Nanobody substitutions against a bacterial DUF2267 domain-containing protein

Target, a bacterial DUF2267 domain-containing protein: MAEDRDPQRRSGAPQDEEHAEERRELSIEERRARRSAMRASQTYARFIDHLCDRGGMSPSVAQQAAVSVLCGLEQRIQAEESQDLEAQLPRKLTELLHRCERHDADPRPSKFGRDELLKLVGEDLALNPDAVEPVVRAVMDAVRHQISEGEAEDVSAQLPADIRHLWLPTM

Starting nanobody (both chains are numbered sequentially): QVQLVESGGALVQPGGSLRLSCAASGFTNNSYTMRWYRQAPGKEREWVAGMFLELGSISYEDSVKGRFTISRDDARNTVYLQMNSLKPEDTAVYYCNVLSLRNYWGQGTQVTVSS

The predicted pose of the binder on its target:
């Protein structure tokens, strides 16, 4: 039992919004922090809305799906690439990823393929394999819409062919 | 605070049945997955079955499909594992687990299938 046991500590502790009527007394540093938190919350909301629309799921299911898929994906890519990827994702999403065992002290990528990824996500969502693949594709699609084309290509280059087929757009 | 309490483990003969219970408390919504794991002596802990409560989805490990059934009592926030047609290879400590933003584990309950 070596799972991360402190995701709740990082589960997007509420921003204090009740002091809006006192805004003019905030320092410049406090105002910048407040604006940054609002922008991060808006980009996260757009990510979740995109995923709900594409995946046909509730926001809470979408959050669980996104975390599960990204945890698996980041185990397959280099630690440096995981950092580059997360730099382009909504902060609230990356904070949830702290519960994941993405890399150990030696951050070499794990070597698994499509079937193991689908099994991991399926266990997290209690879905059988036939139902999992559309969810994984929806999450990966939402992620690609959040990141630059160059970052999407960098991620793709590190994936084995069977996982890359899930990552690449389907038309 | 989250608490998980398993019960129902016993010694049974091959072909017999058992029902395990996992009572969960401290949760405020249904955005979590209740899962059963098992660990036989000398083996790694393995996933057996799960239910994502909000979605109502249920999934089983291949070797238990058709023999084990996961179900829920919403009023008591309790999940059950009905185990039928038990085999000696089902012998293990069975653990309840909740996956939400954290993993929570119960203490385990021993199931022994032996002639």
């Amino acid at each position: 039992m070596a799972e991360d046991r402190d995701p709740q500590r990082r589960s997007g502790a509420p921003q204090d919004e009740e002091h809006a009527e006192e805004r003019r007394e905030l320092s410049i540093e406090e105002r910048r922090a407040r604006r940054s938190a609002m922008r991060a919350s808006q980009t996260y909301a757009r990510f979740i809305d995109h995923l709900c629309d594409r995946g046909g799921m509730s926001p809470s299911v979408a959050q669980q799906a996104a975390v599960s898929v990204l945890c698996g994906l980041e185990q397959r890519i280099q630690a440096e690439e995981s950092q580059d990827l997360e730099a382009q994702l909504p902060r609230k999403l990356t904070e949830l990823l702290h519960r994941c065992e993405r890399h150990d002290a030696d951050p070499r990528p794990s070597k698994f393929g499509r079937d193991e990824l689908l099994k991991l996500v399926g266990e997290d969502l209690a879905l059988n394999p036939d139902a999992v693949e559309p969810v994984v594709r929806a999450v990966m699609d939402a992620v690609r819409h959040q990141i630059s084309e160059g970052e999407a290509e960098d991620v793709s280059a590190q994936l084995p062919a069977d996982i890359r087929h899930l990552w690449l757009p389907t038309m | 605070q989250v608490q998980l309490v398993e019960s129902g483990g016993a010694l049974v003969q091959p072909g017999g049945s058992l029902r395990l219970s996992c009572a969960a408390s401290g949760f405020t919504n249904n955005s979590y997955t209740m899962r059963w794991y098992r660990q036989a002596p000398g083996k790694e802990r393995e996933w057996v079955a799960g239910m994502f409560l909000e979605l109502g989805s249920i999934s089983y490990e291949d070797s238990v499909k058709g023999r084990f059934t996961i179900s829920r009592d919403d009023a008591r926030n309790t999940v059950y594992l009905q185990m039928n047609s038990l085999k000696p290879e089902d012998t293990a400590v069975y653990y309840c687990n909740v996956l939400s933003l954290r993993n929570y584990w119960g203490q385990g309950t021993q199931v022994t299938v032996s002639s």

All structures and outcomes here are computed predictions, not laboratory measurements.

The first variant placed Gly50→Phe in the nanobody's CDR2, which seemed highly unfavorable to predicted binding. Gly50 had only grazed target Ala126, and with phenylalanine no reliable complex emerged. There was probably too little room for a ring where there had been no side chain.

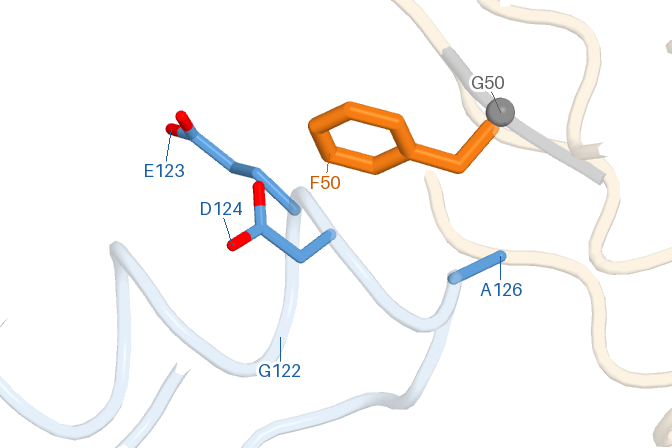
Gly50→Phe overlaid on the parent's pose near target Glu123, Asp124 and Ala126, with the old residue gray, the new one orange and target residues blue. Dashes in these pictures mark polar contacts in a single prediction; some don't hold up in repeat predictions, and the text doesn't count them.

The Ser57→Val variant, also in CDR2, was predicted to perform far worse than the parent sequence. Ser57 had hydrogen-bonded to the backbone of target Leu125 and Ala126, where a helix gives way to a loop. Valine has no hydroxyl to offer, which may be why its binding mode was uncertain.

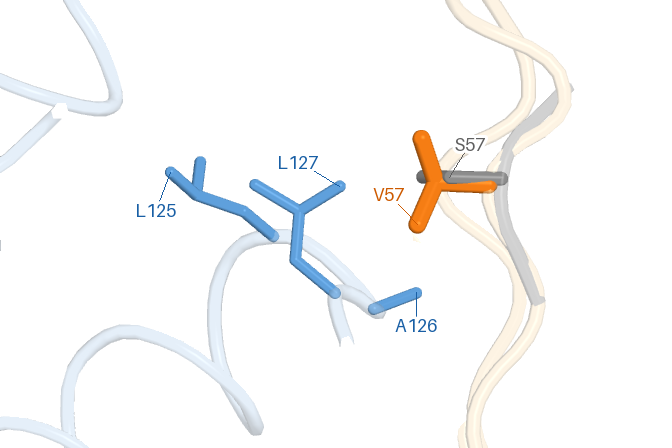
Ser57→Val overlaid on the parent's pose beside target Leu125, Ala126 and Leu127.

Combining Phe52→Met and Ser57→Arg in CDR2 was expected to leave the nanobody much less able to bind. Phe52 had rested against target Val61 and Leu125, a hydrophobic surface suited to a ring, while Ser57 supplied a short polar link. The variant had no dependable placement, and either substitution could have been responsible.

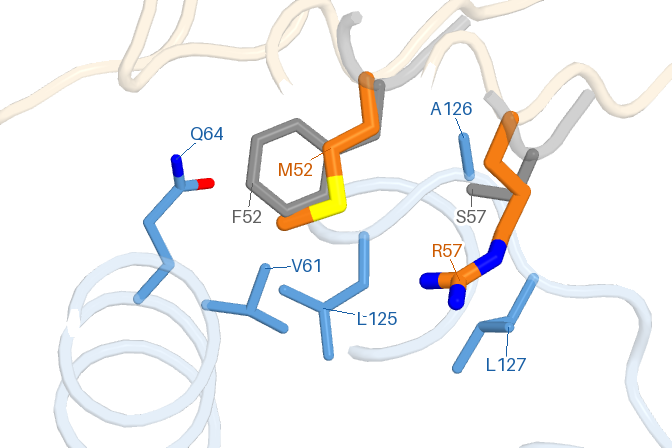
Phe52→Met and Ser57→Arg near target Val61, Gln64, Leu125 and Ala126.

Modelled with the target, the CDR2 variant Ser59→Pro appeared to be a far weaker binder. Ser59 had lain against target Ala126, but the proline version could not be positioned with confidence. Proline restricts the backbone and lacks an amide hydrogen, so it may have distorted the strand running alongside that target loop.

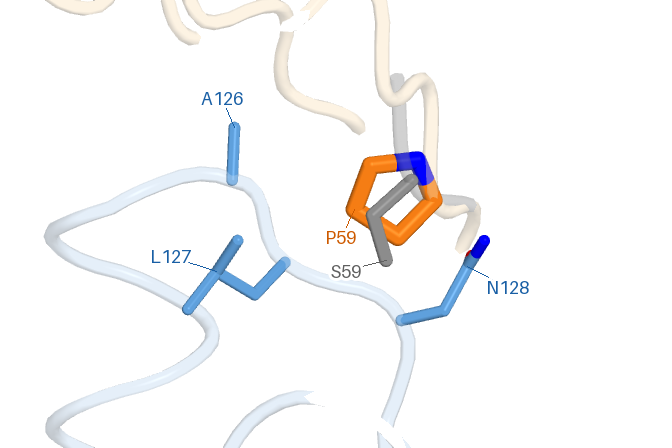
Ser59→Pro beside target Ala126, Leu127 and Asn128.

With Leu101→Lys and Tyr104→Glu in CDR3, the nanobody was expected to fall far short of the parent sequence. Leu101 had made a hydrophobic contact with target Leu96, whereas Tyr104 had no consistent partner. No convincing complex formed. A charge against that leucine was a plausible cause, though the two substitutions were not separated.

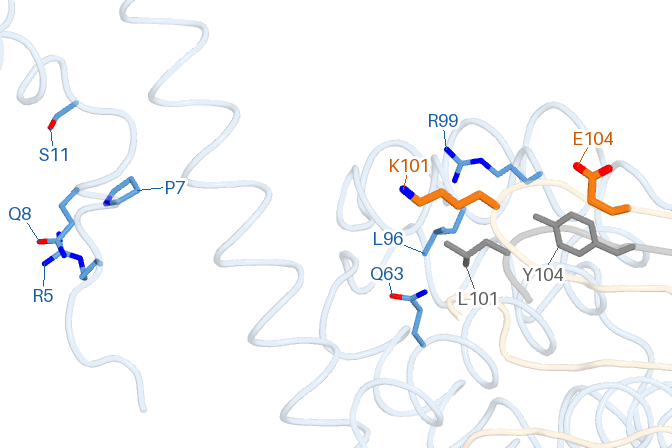
Leu101→Lys and Tyr104→Glu, with target residues including Gln63, Leu96 and Arg99.

Leu99→Asn, in CDR3, seemed strongly detrimental to predicted binding. Leucine had sat against target Asp124, and asparagine left the docking unresolved. Although that neighbor is charged, the position apparently needed nonpolar bulk more than a polar amide.

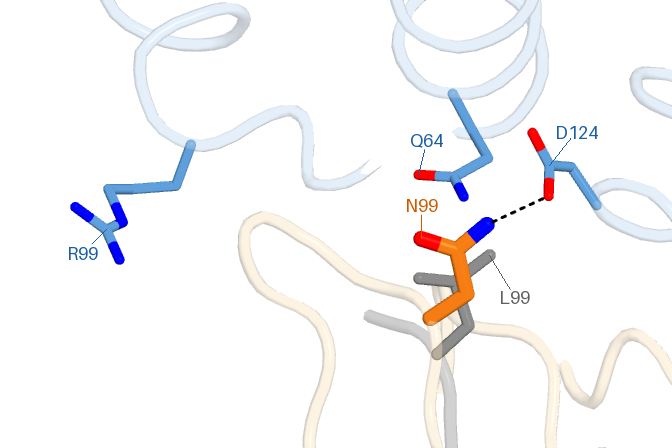
Leu99→Asn near target Gln64, Arg99 and Asp124.

The CDR2 variant Ile58→Val fared far worse than the parent sequence in the predictions, with no trustworthy bound arrangement. Ile58 had shared a backbone-to-backbone hydrogen bond with target Ala126. Valine could make the same bond, so the contacts did not explain such a large effect.

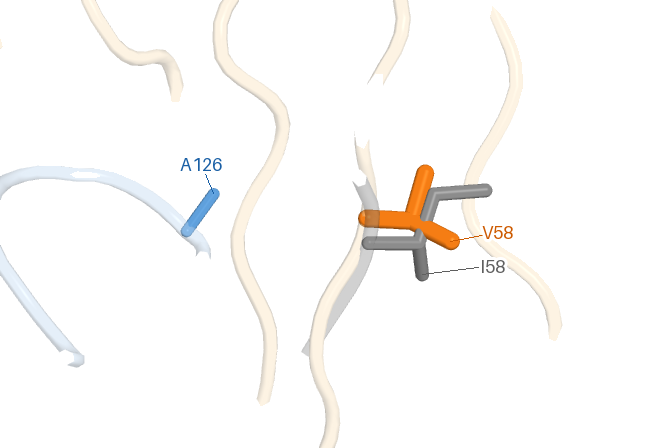
Ile58→Val beside target Ala126.

Met34→Val in CDR1 together with Leu99→Phe in CDR3 was predicted to make the nanobody much better able to bind. Position 34 had no lasting target contact before or after. Phe99 kept the contact with target Asp124 and also reached Ser68, spanning two helices. New hydrogen bonds ran from the backbones of nanobody Ser31 and Leu101 to target Gln64, and from nanobody Arg35 to the backbone of target Glu123. The larger ring may have seated the interface better, but this comparison could not divide the credit. Both substitutions entered the parent sequence.

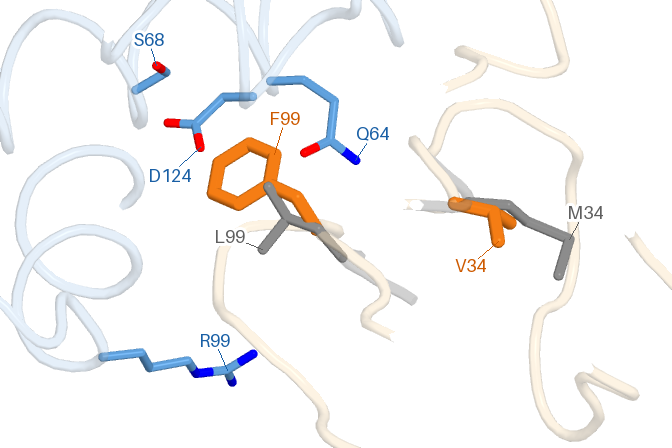
Leu99→Phe and Met34→Val, with target Gln64, Ser68, Arg99 and Asp124.

In the modelled complex, the CDR3 variant Asn103→Arg looked like a weaker binder. Asparagine had leaned on target Glu101, while arginine formed a salt bridge with Asp124 instead. Nanobody Thr33 gained contact with target Leu125 and Tyr37 a hydrogen bond to Glu123, but nanobody Glu54 left target Val61. Since Arg35 already paired with Asp124, a second arginine may have crowded that site.

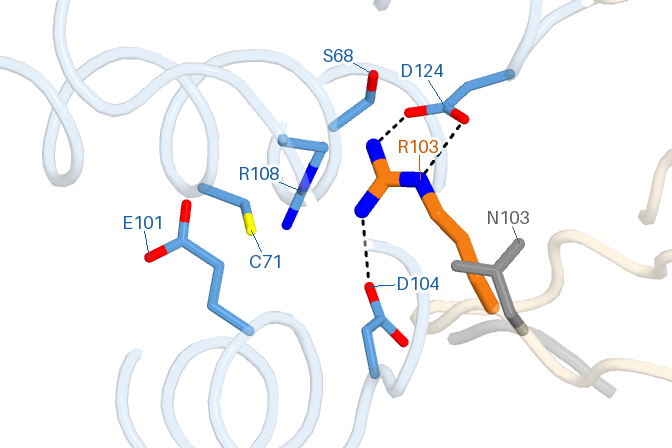
Asn103→Arg among target Ser68, Glu101, Asp104 and Asp124.

Carrying Thr33→Ile in CDR1, the nanobody was expected to underperform the parent sequence. Threonine had nestled against target Asp124 and hydrogen-bonded to its backbone, whereas isoleucine touched Gln64 and Leu125. Nanobody Arg35, Phe52 and Trp105 picked up packing contacts, and Ser31 lost one with target Ser60. The added packing apparently did not compensate for the missing hydroxyl.

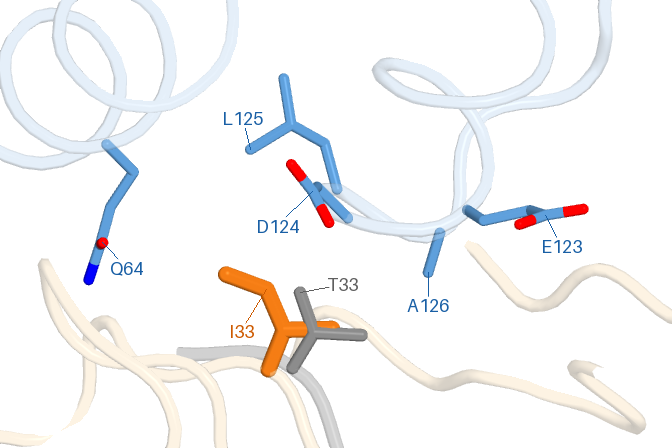
Thr33→Ile near target Gln64, Asp124 and Leu125.

Asn103→Leu seemed inconsequential for predicted binding and was not retained. Leucine gave up the contact with target Glu101 and only brushed target Arg102. That suggested the asparagine's packing contributed little, and that the arginine tried earlier had introduced a problem of its own.

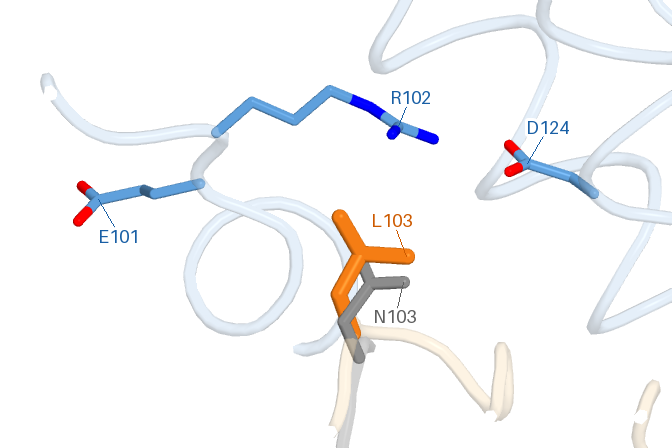
Asn103→Leu near target Glu101, Arg102 and Asp124.

The CDR1 variant Arg35→Lys was predicted to perform better than the parent sequence. Lysine preserved the salt bridge to target Asp124 and replaced arginine's hydrogen bond to the Glu123 backbone with packing against both acidic residues. Framework Tyr37 now touched and hydrogen-bonded to Glu123, although nanobody Ser31 and Glu54 lost packing with target Ser60 and Val61, respectively. The slimmer cation probably fitted this acidic helix end more comfortably. Lys35 was carried forward.

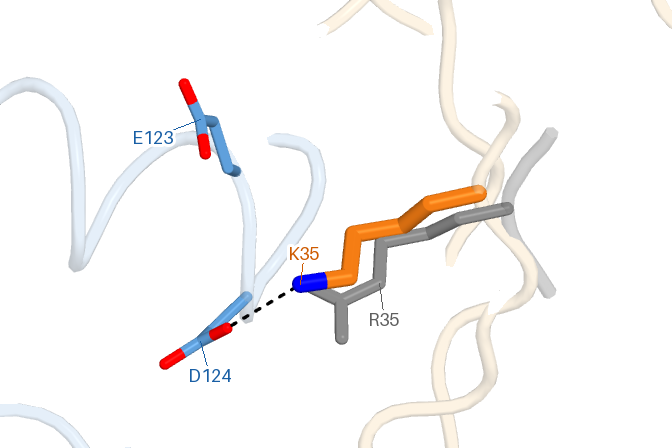
Arg35→Lys beside target Glu123 and Asp124.

Ser57→Thr was expected to leave the nanobody about as able to bind as before, and serine stayed. Both residues hydrogen-bonded to the backbone of target Ala126. Threonine is shaped much like valine, so the earlier valine result more likely reflected the absent hydroxyl than the branching, although the parent had changed since then.

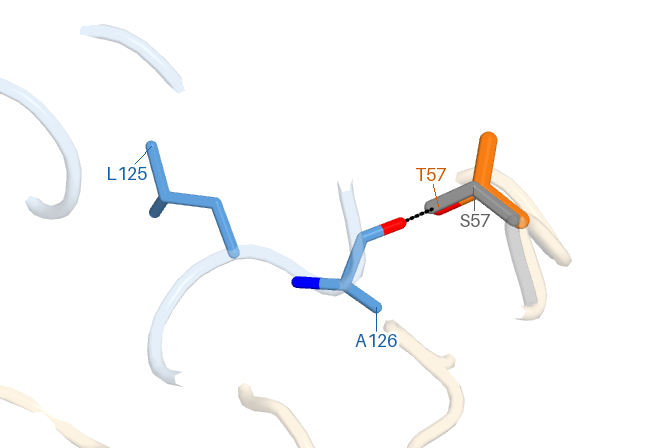
Ser57→Thr beside target Leu125 and Ala126.

Modelled against the target, the CDR3 variant Leu101→Phe appeared to be a stronger binder. Like leucine, it contacted target Gln63, Gln64, Val67 and Leu96 and made a backbone hydrogen bond to Gln64. The broader ring presumably filled this partly hydrophobic patch more fully. Nanobody Asn103 also gained backbone and side-chain hydrogen bonds to target Glu101, while Ser57 lost its bond to Ala126, which was evidently dispensable by this stage. Phe101 joined the parent sequence.

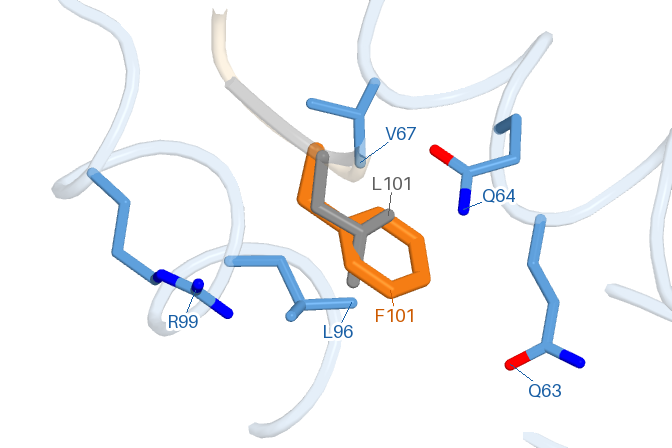
Leu101→Phe among target Gln63, Gln64, Val67 and Leu96.

With Arg102→Lys in CDR3, predicted binding tracked the parent sequence closely. Either long side chain lay against target Arg99, suggesting that the guanidinium group was unnecessary. Nanobody Asn103 lost a hydrogen bond to target Glu101 at no evident cost. The arginine was kept.

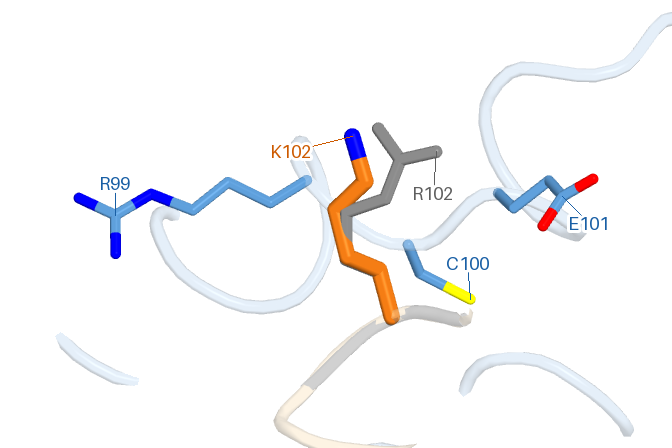
Arg102→Lys near target Arg99, Cys100 and Glu101.

Lys35→Phe in CDR1 plus Ile58→Ser in CDR2 seemed highly unfavorable to predicted binding, and no credible complex was found. Phenylalanine could not reproduce lysine's salt bridge with target Asp124. Ile58 was by then only skimming target Ala126 and Asn128, but it had proved sensitive earlier, so neither substitution could be blamed alone.

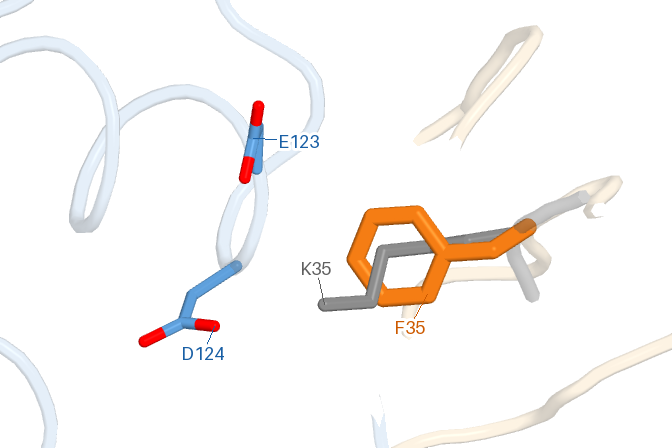
Lys35→Phe beside target Glu123 and Asp124.

The Phe99→Leu variant, restoring the original CDR3 residue, was predicted to perform far worse than the parent sequence. Phe99 had contacted target Gln64, Ser68 and Asp124, and with leucine the nanobody had no well-defined position. Because Val34 remained, this isolated the ring's importance in this background and suggested it had driven much of the earlier paired gain.

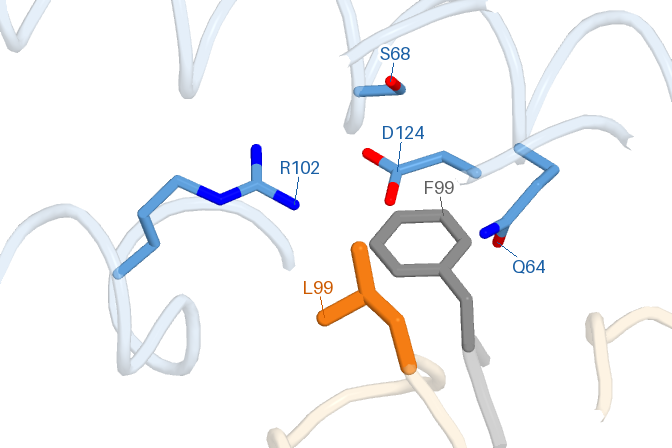
Phe99→Leu near target Gln64, Ser68 and Asp124.

The best design carried Met34→Val, Arg35→Lys, Leu99→Phe and Leu101→Phe. It had a confidently modelled interface and was predicted to bind far better than the starting nanobody.

Final sequence: QVQLVESGGALVQPGGSLRLSCAASGFTNNSYTVKWYRQAPGKEREWVAGMFLELGSISYEDSVKGRFTISRDDARNTVYLQMNSLKPEDTAVYYCNVFSFRNYWGQGTQVTVSS

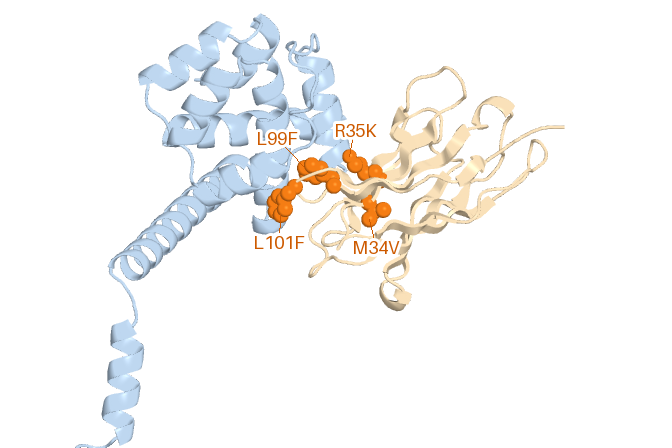
The final complex, with the target pale blue, the nanobody pale orange and side chains that differ from the start as orange spheres.

Overall, the predictions favored two aromatic side chains in CDR3: Phe99 between target Gln64, Ser68 and Asp124, and Phe101 against Gln63, Gln64, Val67 and Leu96. At the target's acidic Glu123 and Asp124, they favored a positive charge at nanobody position 35, preferably lysine, and a hydroxyl at 33 to reach the backbone, supported by framework Tyr37 and Trp47. Nanobody Phe52, Glu54 and Leu55 covered target Ser60 and Val61, though none was tested alone.

The predictions favored keeping Gly50, Ile58 and Ser59 in CDR2, with serine or threonine at 57. Nanobody positions 102 and 103 were more tolerant, accepting lysine and leucine respectively, while the value of Val34 remained unknown. The changes to avoid were bulk at 50, proline at 59, valine at 57 or 58, isoleucine at 33, a smaller or polar residue at 99, and arginine at 103, despite its extra salt bridge.